# Varying a minibinder against an Arthrobacter protein

The target is a DNA primase/nucleoside triphosphatase C-terminal domain-containing protein from an unclassified Arthrobacter.

Target sequence, possibly a single domain: MSAPNHRQFLSECLERVPAKQPGLSDDELYGLYLSWCLLNARKPGPIASLWAAVRQEGYLQQHRGGRTEWPDLCMTGPAAVDYILASRPSLL

Starting minibinder, 86 residues: SEREELRELATKLELLAEGDIGKSAVDFMKMLLERVLKKALKKGLAPDIAEEFLERAKAVDPKAEPEEIKNLIREYAASIRKRLAQ

Predicted structure:
Amino acid sequence: MSAPNHRQFLSECLERVPAKQPGLSDDELYGLYLSWCLLNARKPGPIASLWAAVRQEGYLQQHRGGRTEWPDLCMTGPAAVDYILASRPSLL
Amino acid sequence: SEREELRELATKLELLAEGDIGKSAVDFMKMLLERVLKKALKKGLAPDIAEEFLERAKAVDPKAEPEEIKNLIREYAASIRKRLAQ
């Protein structure tokens, strides 16, 4: 049984793009997920479940310098805007 | 209504605090909480409570243990719930 929150998050907040370097990091993806959860009044699930859901969709996963990256993912939508503003409050 | 907005905010905070967050997300959680508090101040949603917790959120070390920011979020939600019970 898939987690409906993860599927909705993936469909609303992530977009497949041509693979690039550096890819979307695990930290960025998790931060985006937390922001989406707050905006939508959803309880954040375990981080391992989020990773499993992303892998199940067949996105590319790379290790680079000991970090996991997702080269063919890009953040999009209202949660991405909120995440960017939260992660860079000094630009306001 | 104002009471409905406060109820919704407390629920969102409680759910966020239950998340399985790691140490790498503490700085992001701190900044997110600060945005929530600043928005509450701008909207006049229990501004006395929001002012107190904004100062406390600013004081959190970005490298603190995750439980520190989670507890602060829970305390903010609890203060809202207490206000709603009055």
């Amino acid at each position: 049984m898939s987690a409906p929150n993860h599927r909705q998050f993936l469909s609303e907040c992530l977009e497949r793009v041509p693979a690039k370097q550096p890819g979307l990091s695990d930290d960025e993806l998790y931060g985006l997920y937390l922001s989406w959860c707050l905006l939508n009044a959803r309880k954040p699930g375990p981080i391992a479940s989020l990773w499993a859901a992303v892998r199940q969709e067949g996105y590319l996963q790379q290790h680079r310098g000991g970090r996991t990256e997702w080269p063919d993912l890009c953040m999009t939508g209202p949660a991405a805007v909120d995440y960017i503003l939260a992660s860079r409050p000094s630009l306001l | 209504s104002e009471r409905e907005e406060l109820r919704e905010l407390a629920t969102k905070l409680e759910l966020l605090a239950e998340g399985d967050i790691g140490k790498s997300a503490v700085d992001f959680m701190k900044m997110l909480l600060e945005r929530v508090l600043k928005k509450a101040l701008k909207k006049g949603l229990a501004p006395d409570i929001a002012e107190e917790f904004l100062e406390r959120a600013k004081a959190v070390d970005p490298k603190a243990e995750p439980e520190e920011i989670k507890n602060l979020i829970r305390e903010y939600a609890a203060s809202i719930r207490k206000r709603l019970a009055q």

The site spans the target helix running from D27 to L39, the loop holding A41, R42 and K43, and a helical patch around D82 and A86. The binder rests its first helix against the loop and its second against the helical surfaces, with the connecting loop near target Y30.

All structures here are modelled, so every effect on binding is a prediction rather than a measurement. Each candidate is compared with the working design, the best one so far.

## E18M and L32K

What happens when one charge goes and another arrives?

Prediction: The candidate ranks worse and is set aside. Binder E18 normally forms a salt bridge with target K43, which methionine cannot do, and binder L32 lies against target L38. Either replacement could be costly, but the variant has no reliable pose to inspect.

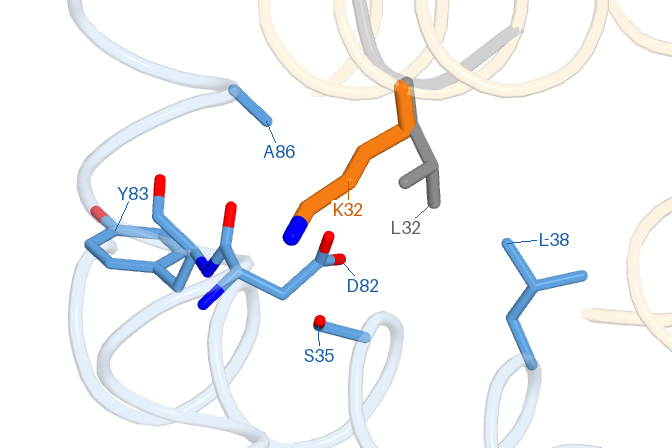
L32K overlaid on the earlier pose near target L38 and D82, with the old side chain gray, the new one orange and target residues blue. Each close-up shows one of several predicted models, with close polar atoms joined by dashes; only those that persist from model to model count as bonds in the text.

## G19A, M31N and A59K

How does a scattered trio of replacements fare?

Prediction: Binding is predicted to weaken, so none stays. Beforehand, binder G19 grazes target P44, binder M31 meets target S87, and binder A59, in the third helix, has no steady partner. The new binding mode is uncertain, leaving the cause open.

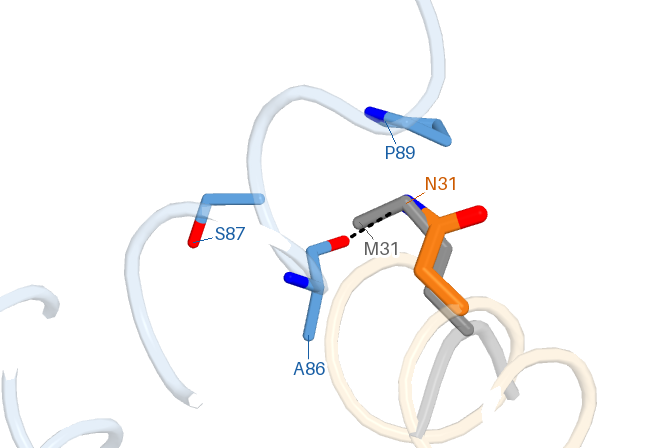
M31N beside target A86, S87 and P89.

## L15S, D20L and M29L

What follows from changing the connecting loop and both flanking helices?

Prediction: Predicted binding is weaker, and the start remains the working design. There, binder L15 covers target A41, R42 and K43, binder D20 makes a backbone hydrogen bond to target Y30, and binder M29 touches target L34. Serine may cover too little of the target loop, though the variant cannot be placed with confidence.

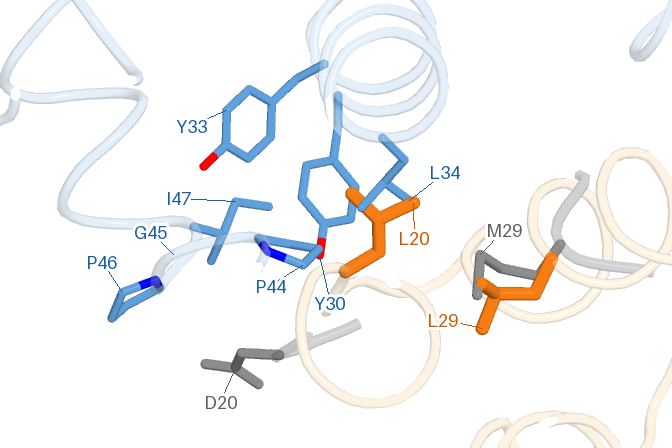
D20L and M29L laid onto the earlier pose near target Y30, L34 and I47.

## L15F, M31G and K38R

What do phenylalanine, glycine and arginine bring?

Prediction: This candidate ranks far better and becomes the working design. Binder F15 keeps leucine's partners, target A41, R42 and K43, and its broad ring may cover them more fully. Binder G31 gives up methionine's contact with target S87 and only skims A86, while neighbouring binder L32 gains packing against that alanine. Neither lysine nor arginine at binder position 38 has a steady partner here. The credit belongs to the set.

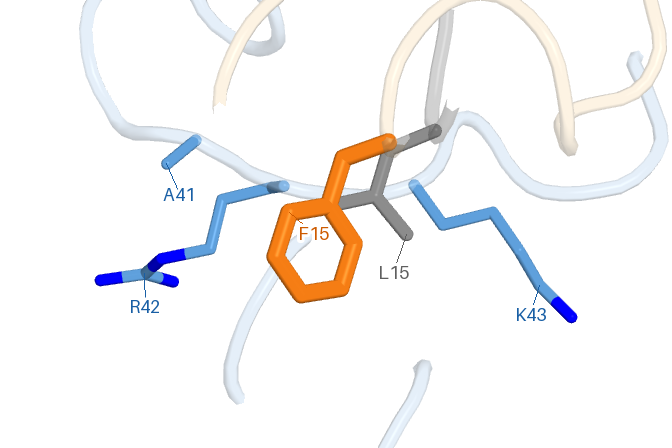
L15F against target A41, R42 and K43.

## G31L and R35K

How does the second helix respond to leucine and lysine?

Prediction: The pair is predicted to be very damaging and is dropped. Binder R35 forms a salt bridge with target D82 and lies along L85 and A86. Lysine keeps the charge but lacks arginine's flat, branched tip, and leucine at binder position 31 may crowd target A86. Without a dependable pose, both ideas remain inferences.

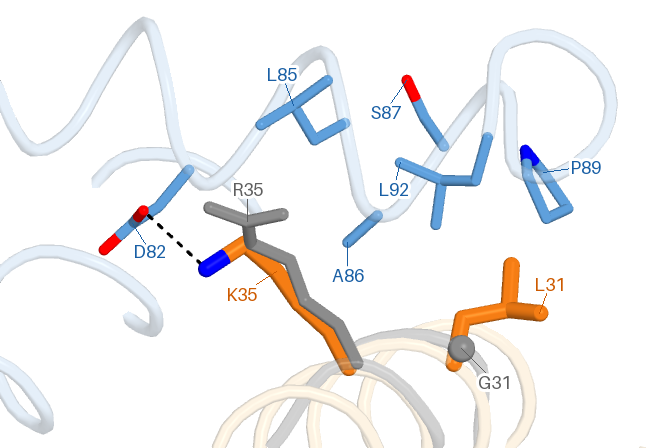
R35K and G31L near target D82, L85 and A86.

## G22F, A25F and G31F

What if three small residues become phenylalanine?

Prediction: The candidate ranks far worse and is discarded. In the working design, binder G22 makes a backbone hydrogen bond from the loop to target Y30, binder A25 touches the same tyrosine, and binder G31 sits by target A86. The rings may not fit, or the loop may need glycine's flexibility; no clear pose emerges to settle it.

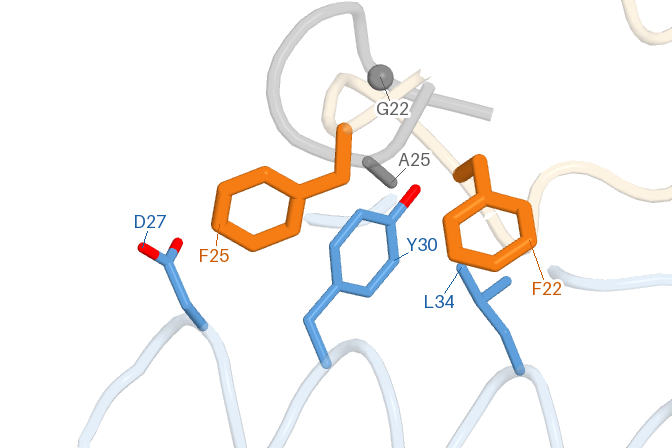
G22F and A25F superimposed on the earlier pose beside target D27, Y30 and L34.

## K12I and F28A

What comes of replacing a contact residue on each interface helix?

Prediction: Predicted binding is much weaker, and neither replacement stays. Binder K12 meets target A41, while binder F28 spans target G31, L34, Y83 and A86. Alanine would probably leave a hollow between the two helical surfaces, although the variant's placement is unresolved and K12I may contribute.

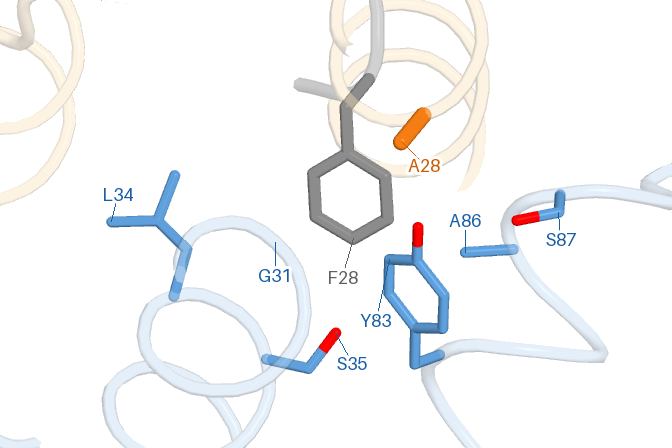
F28A among target G31, L34, Y83 and A86.

## D27K and E34I

Does it matter if the second helix loses two acidic residues?

Prediction: The modelled interface improves greatly, and both replacements are carried forward. Neither original residue has a steady target contact. Binder K27 now brushes target A86, S87 and P89, while binder I34 remains unengaged.

Elsewhere, binder K12 gains packing with target L38, binder E18 regains its salt bridge to target K43, and binder D20 hydrogen-bonds to the backbone of target I47. Packing is lost between binder D20 and target P46, and between binder A25 and target Y30. The benefit may therefore be indirect.

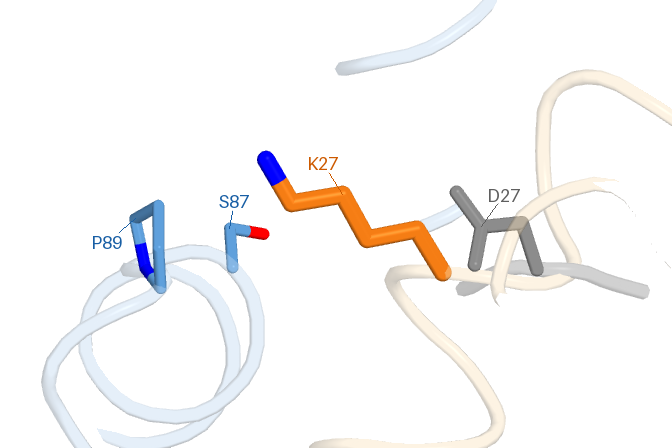
D27K near target S87 and P89.

## E8V and R38V

How do valines fare at the interface's edges?

Prediction: They are predicted to weaken binding and are not kept. Binder E8 loses a glancing contact with target A41, and binder R38, which by now rests on target L92, loses that partner. The pose shifts, bringing binder K12 against target L39 and binder L16 against target L38 and P44. That packing apparently fails to repay the loss of binder E18's salt bridge and D20's hydrogen bonds.

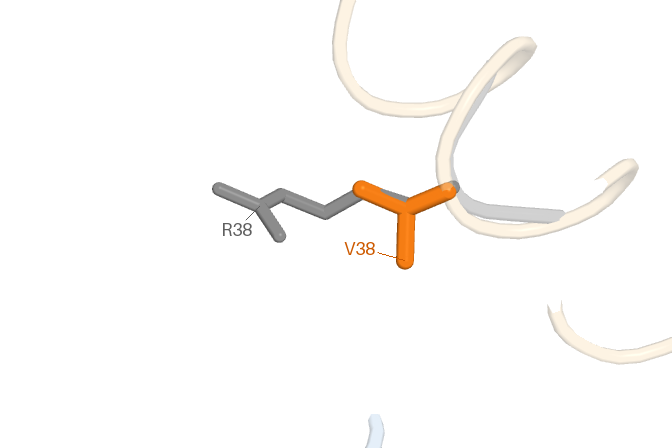
R38V, with the old binder laid onto the new pose and no target residue close enough to draw.

## L32K and I34M

What does lysine at position 32 do alongside methionine at 34?

Prediction: The candidate ranks far worse, so the working design stands. Binder K32 retains leucine's contacts with target L38 and A86 and adds a salt bridge to D82; binder position 34 still has no steady partner. Removing water from a charge in this greasy spot may cost more than the bridge returns.

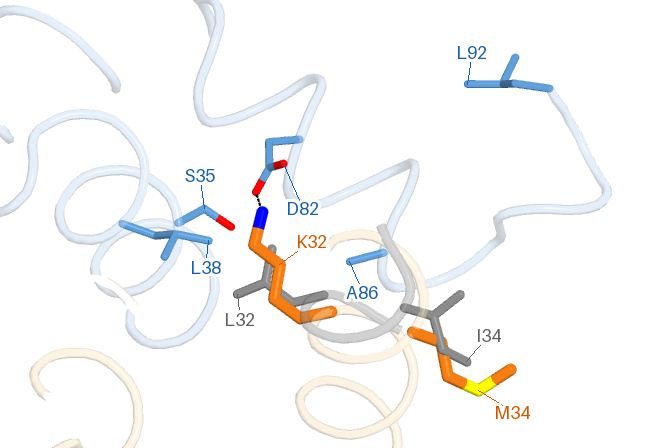
L32K and I34M with target L38, D82, A86 and L92.

## K12Y, F15Y and G31W

What is the effect of two tyrosines and a tryptophan?

Prediction: Predicted binding falls sharply, and all three are rejected. Binder K12 and F15 ordinarily cover target L38 and the A41 to K43 stretch, while binder G31 just reaches target A86. The added bulk could disturb either patch, but the model offers no trustworthy arrangement to check.

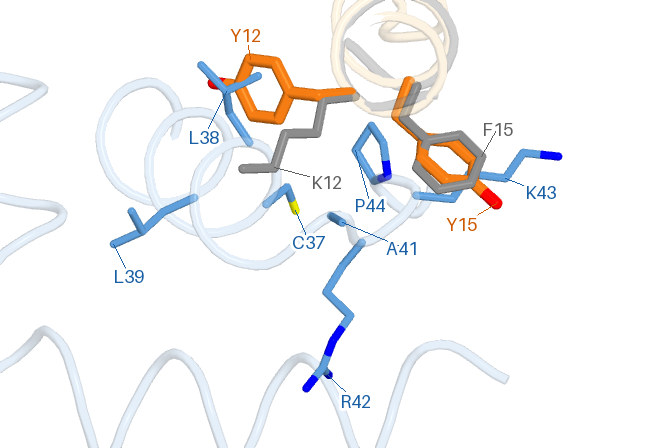
F15Y and K12Y overlaid on the earlier pose near target L38, A41, R42 and K43.

## K12L, L16Y and I34F

How does the binder take to a leucine and two new rings?

Prediction: It ranks far worse, and nothing carries forward. Before replacement, binder K12 lies against target L38 and A41, binder L16 lightly touches target L34 and L38, and binder I34 has no lasting contact. The variant's position is uncertain, and these contacts do not single out a cause.

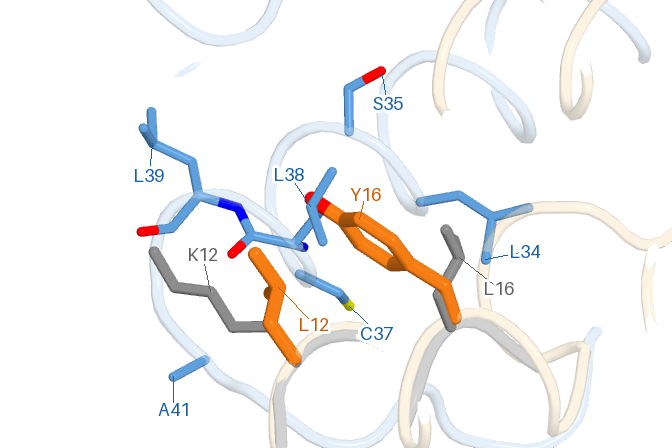
K12L and L16Y placed on the earlier pose beside target L34, L38 and A41.

## E18D and L32R

What about a shorter acid paired with an arginine?

Prediction: The modelled interface deteriorates markedly, so the pair is dropped. Binder D18 still touches target K43 but loses the salt bridge, plausibly for lack of reach. Binder R32 keeps contact with target L38 and A86, adding a hydrogen bond to S35 and a salt bridge to D82. As with lysine, new polar contacts here accompany a poorer result.

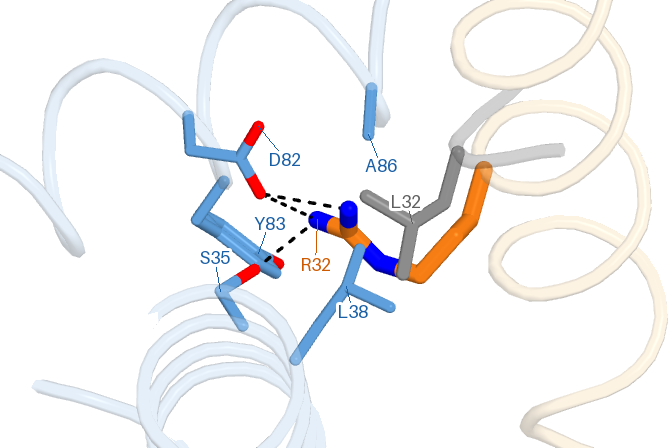
L32R among target S35, L38, D82 and A86.

## G19Y, F28L and R38M

What happens when the loop gains a ring and the second helix loses a ring and a charge?

Prediction: The combination is predicted to weaken binding greatly and is set aside. Binder G19 lies at the fringe of target Y30, L34 and P44, where tyrosine may not fit. Leucine may underfill binder F28's place by target Y83, and binder R38's contact with target L92 is also at risk. No reliable pose distinguishes these possibilities.

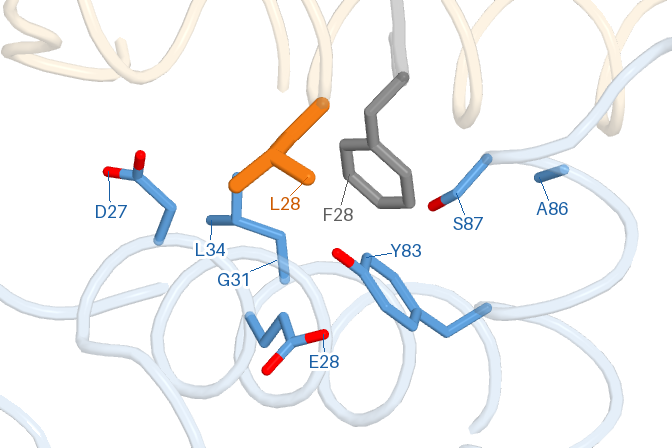
F28L near target G31, L34, Y83 and A86.

## A25M, A46V and E68V

Do three positions without steady target contacts make a difference?

Prediction: Predicted binding is stronger, and all three replacements join the working design. Binder M25 reaches target D27 and Y30, while binder V46, in a loop, and V68, in the fourth helix, stay unengaged. Methionine is the likeliest contributor, though it is not tested alone. Its flexible chain may settle where the rigid phenylalanine tried earlier might not.

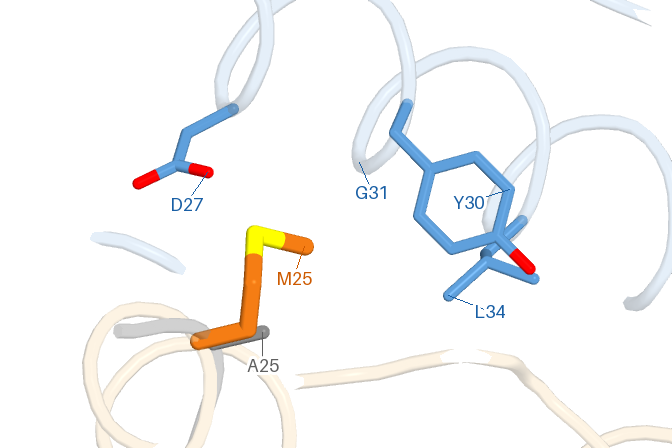
A25M beside target D27 and Y30.

## L16P, D20I and M29A

How do proline, isoleucine and alanine fare around the connecting loop?

Prediction: The candidate ranks far worse and is not adopted. Binder L16 and M29 only graze the target around L34, but binder D20 packs against and hydrogen-bonds to target Y30 and I47. Isoleucine has no polar side chain to offer, and proline may distort the first helix. The resulting binding mode is unclear.

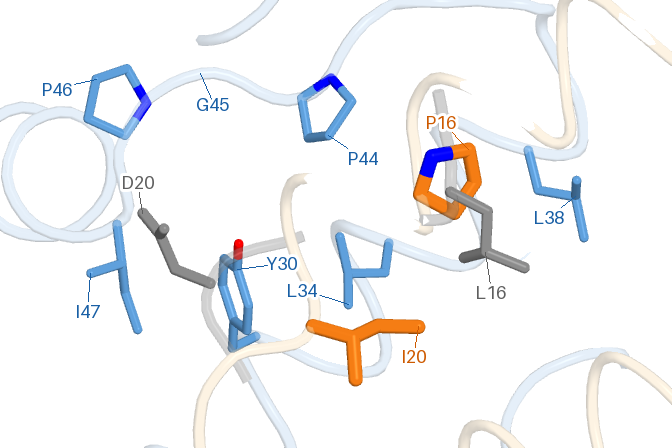
D20I and L16P laid over the earlier pose near target Y30, L34, L38 and I47.

## D20G, I21G and M29L

What do two loop glycines and a nearby leucine do?

Prediction: They are predicted to be highly damaging, leaving the working design unchanged. Binder G20 loses aspartate's hydrogen bonds and merely brushes target Y30. Binder positions 21 and 29 lose their faint contacts around target L34. Consecutive glycines may also make the loop harder to hold in shape.

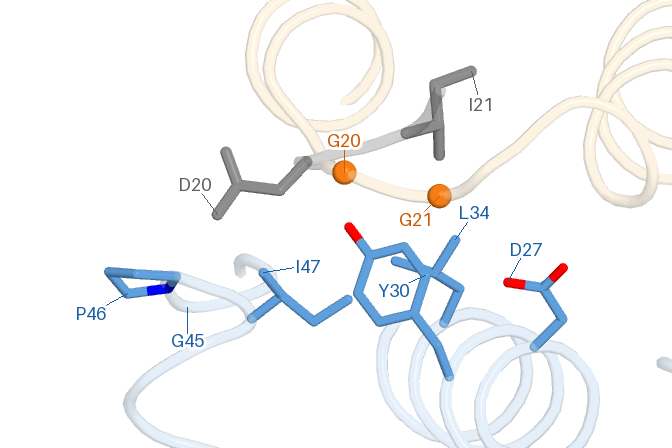
D20G and I21G near target Y30, L34 and I47.

## S24H and G31F

What results from adding two rings to the second helix?

Prediction: The candidate ranks worse and is not retained. Binder H24 preserves serine's hydrogen bond to target D27 and adds packing there, while binder F31 presses on target A86 and P89, which glycine hardly reaches. However, binder M25 loses target D27 and binder F28 loses target L34, suggesting that the new bulk displaces existing packing.

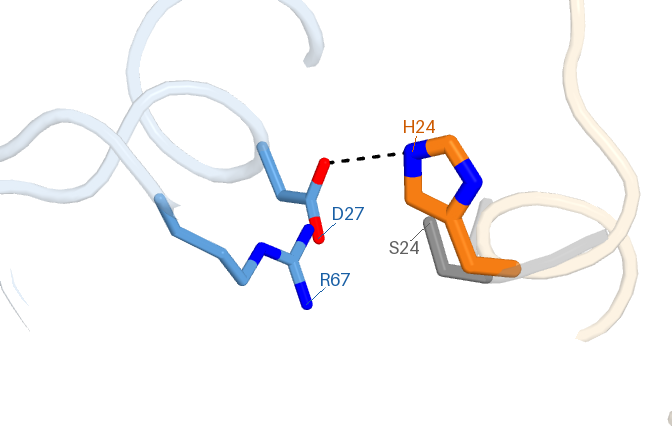
S24H with target D27 and R67.

## The final design

The best design overall carries L15F, A25M, D27K, M31G, E34I, K38R, A46V and E68V. It ranks far better than the start, and its interface is predicted with confidence.

Final sequence: SEREELRELATKLEFLAEGDIGKSMVKFMKGLLIRVLRKALKKGLVPDIAEEFLERAKAVDPKAEPEVIKNLIREYAASIRKRLAQ

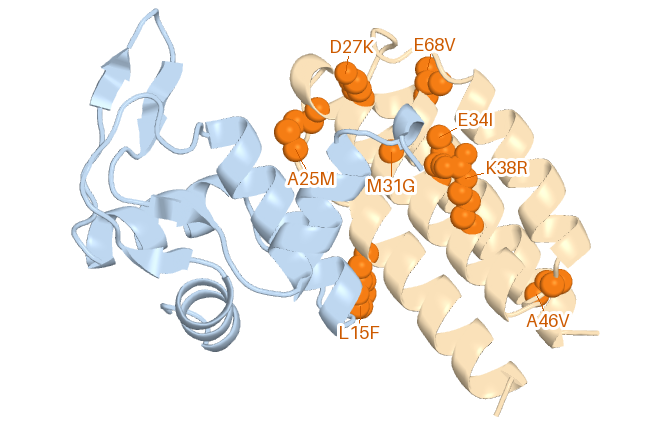
The final complex, with the target pale blue, the binder pale orange and side chains that differ from the start as orange spheres.

## What this target wants from a binder

The predictions favor a nonpolar centre on the binder's second helix: an aromatic F28 spanning target G31, L34, Y83 and A86, and an uncharged L32 against target L38 and A86. On the first helix, they favor F15 over target A41 to K43, with binder K12 alongside target L38 and A41. A flexible binder M25 extends the packing to target D27 and Y30.

Around that centre, they favor specific polar partners. Binder E18 pairs with target K43, binder R35 with target D82, and binder S24 with target D27, while binder D20 ties the connecting loop to target Y30 and I47. The best-ranked design also has glycine at binder position 31 and no acids at 27 and 34.

The changes to avoid in the binder appear to be a charge at 32, even one that makes a salt bridge, a smaller side chain at 28, bulk at 31, and loss of aspartate at 20. Because every candidate combines replacements, these preferences are inferred from recurring patterns in the predictions.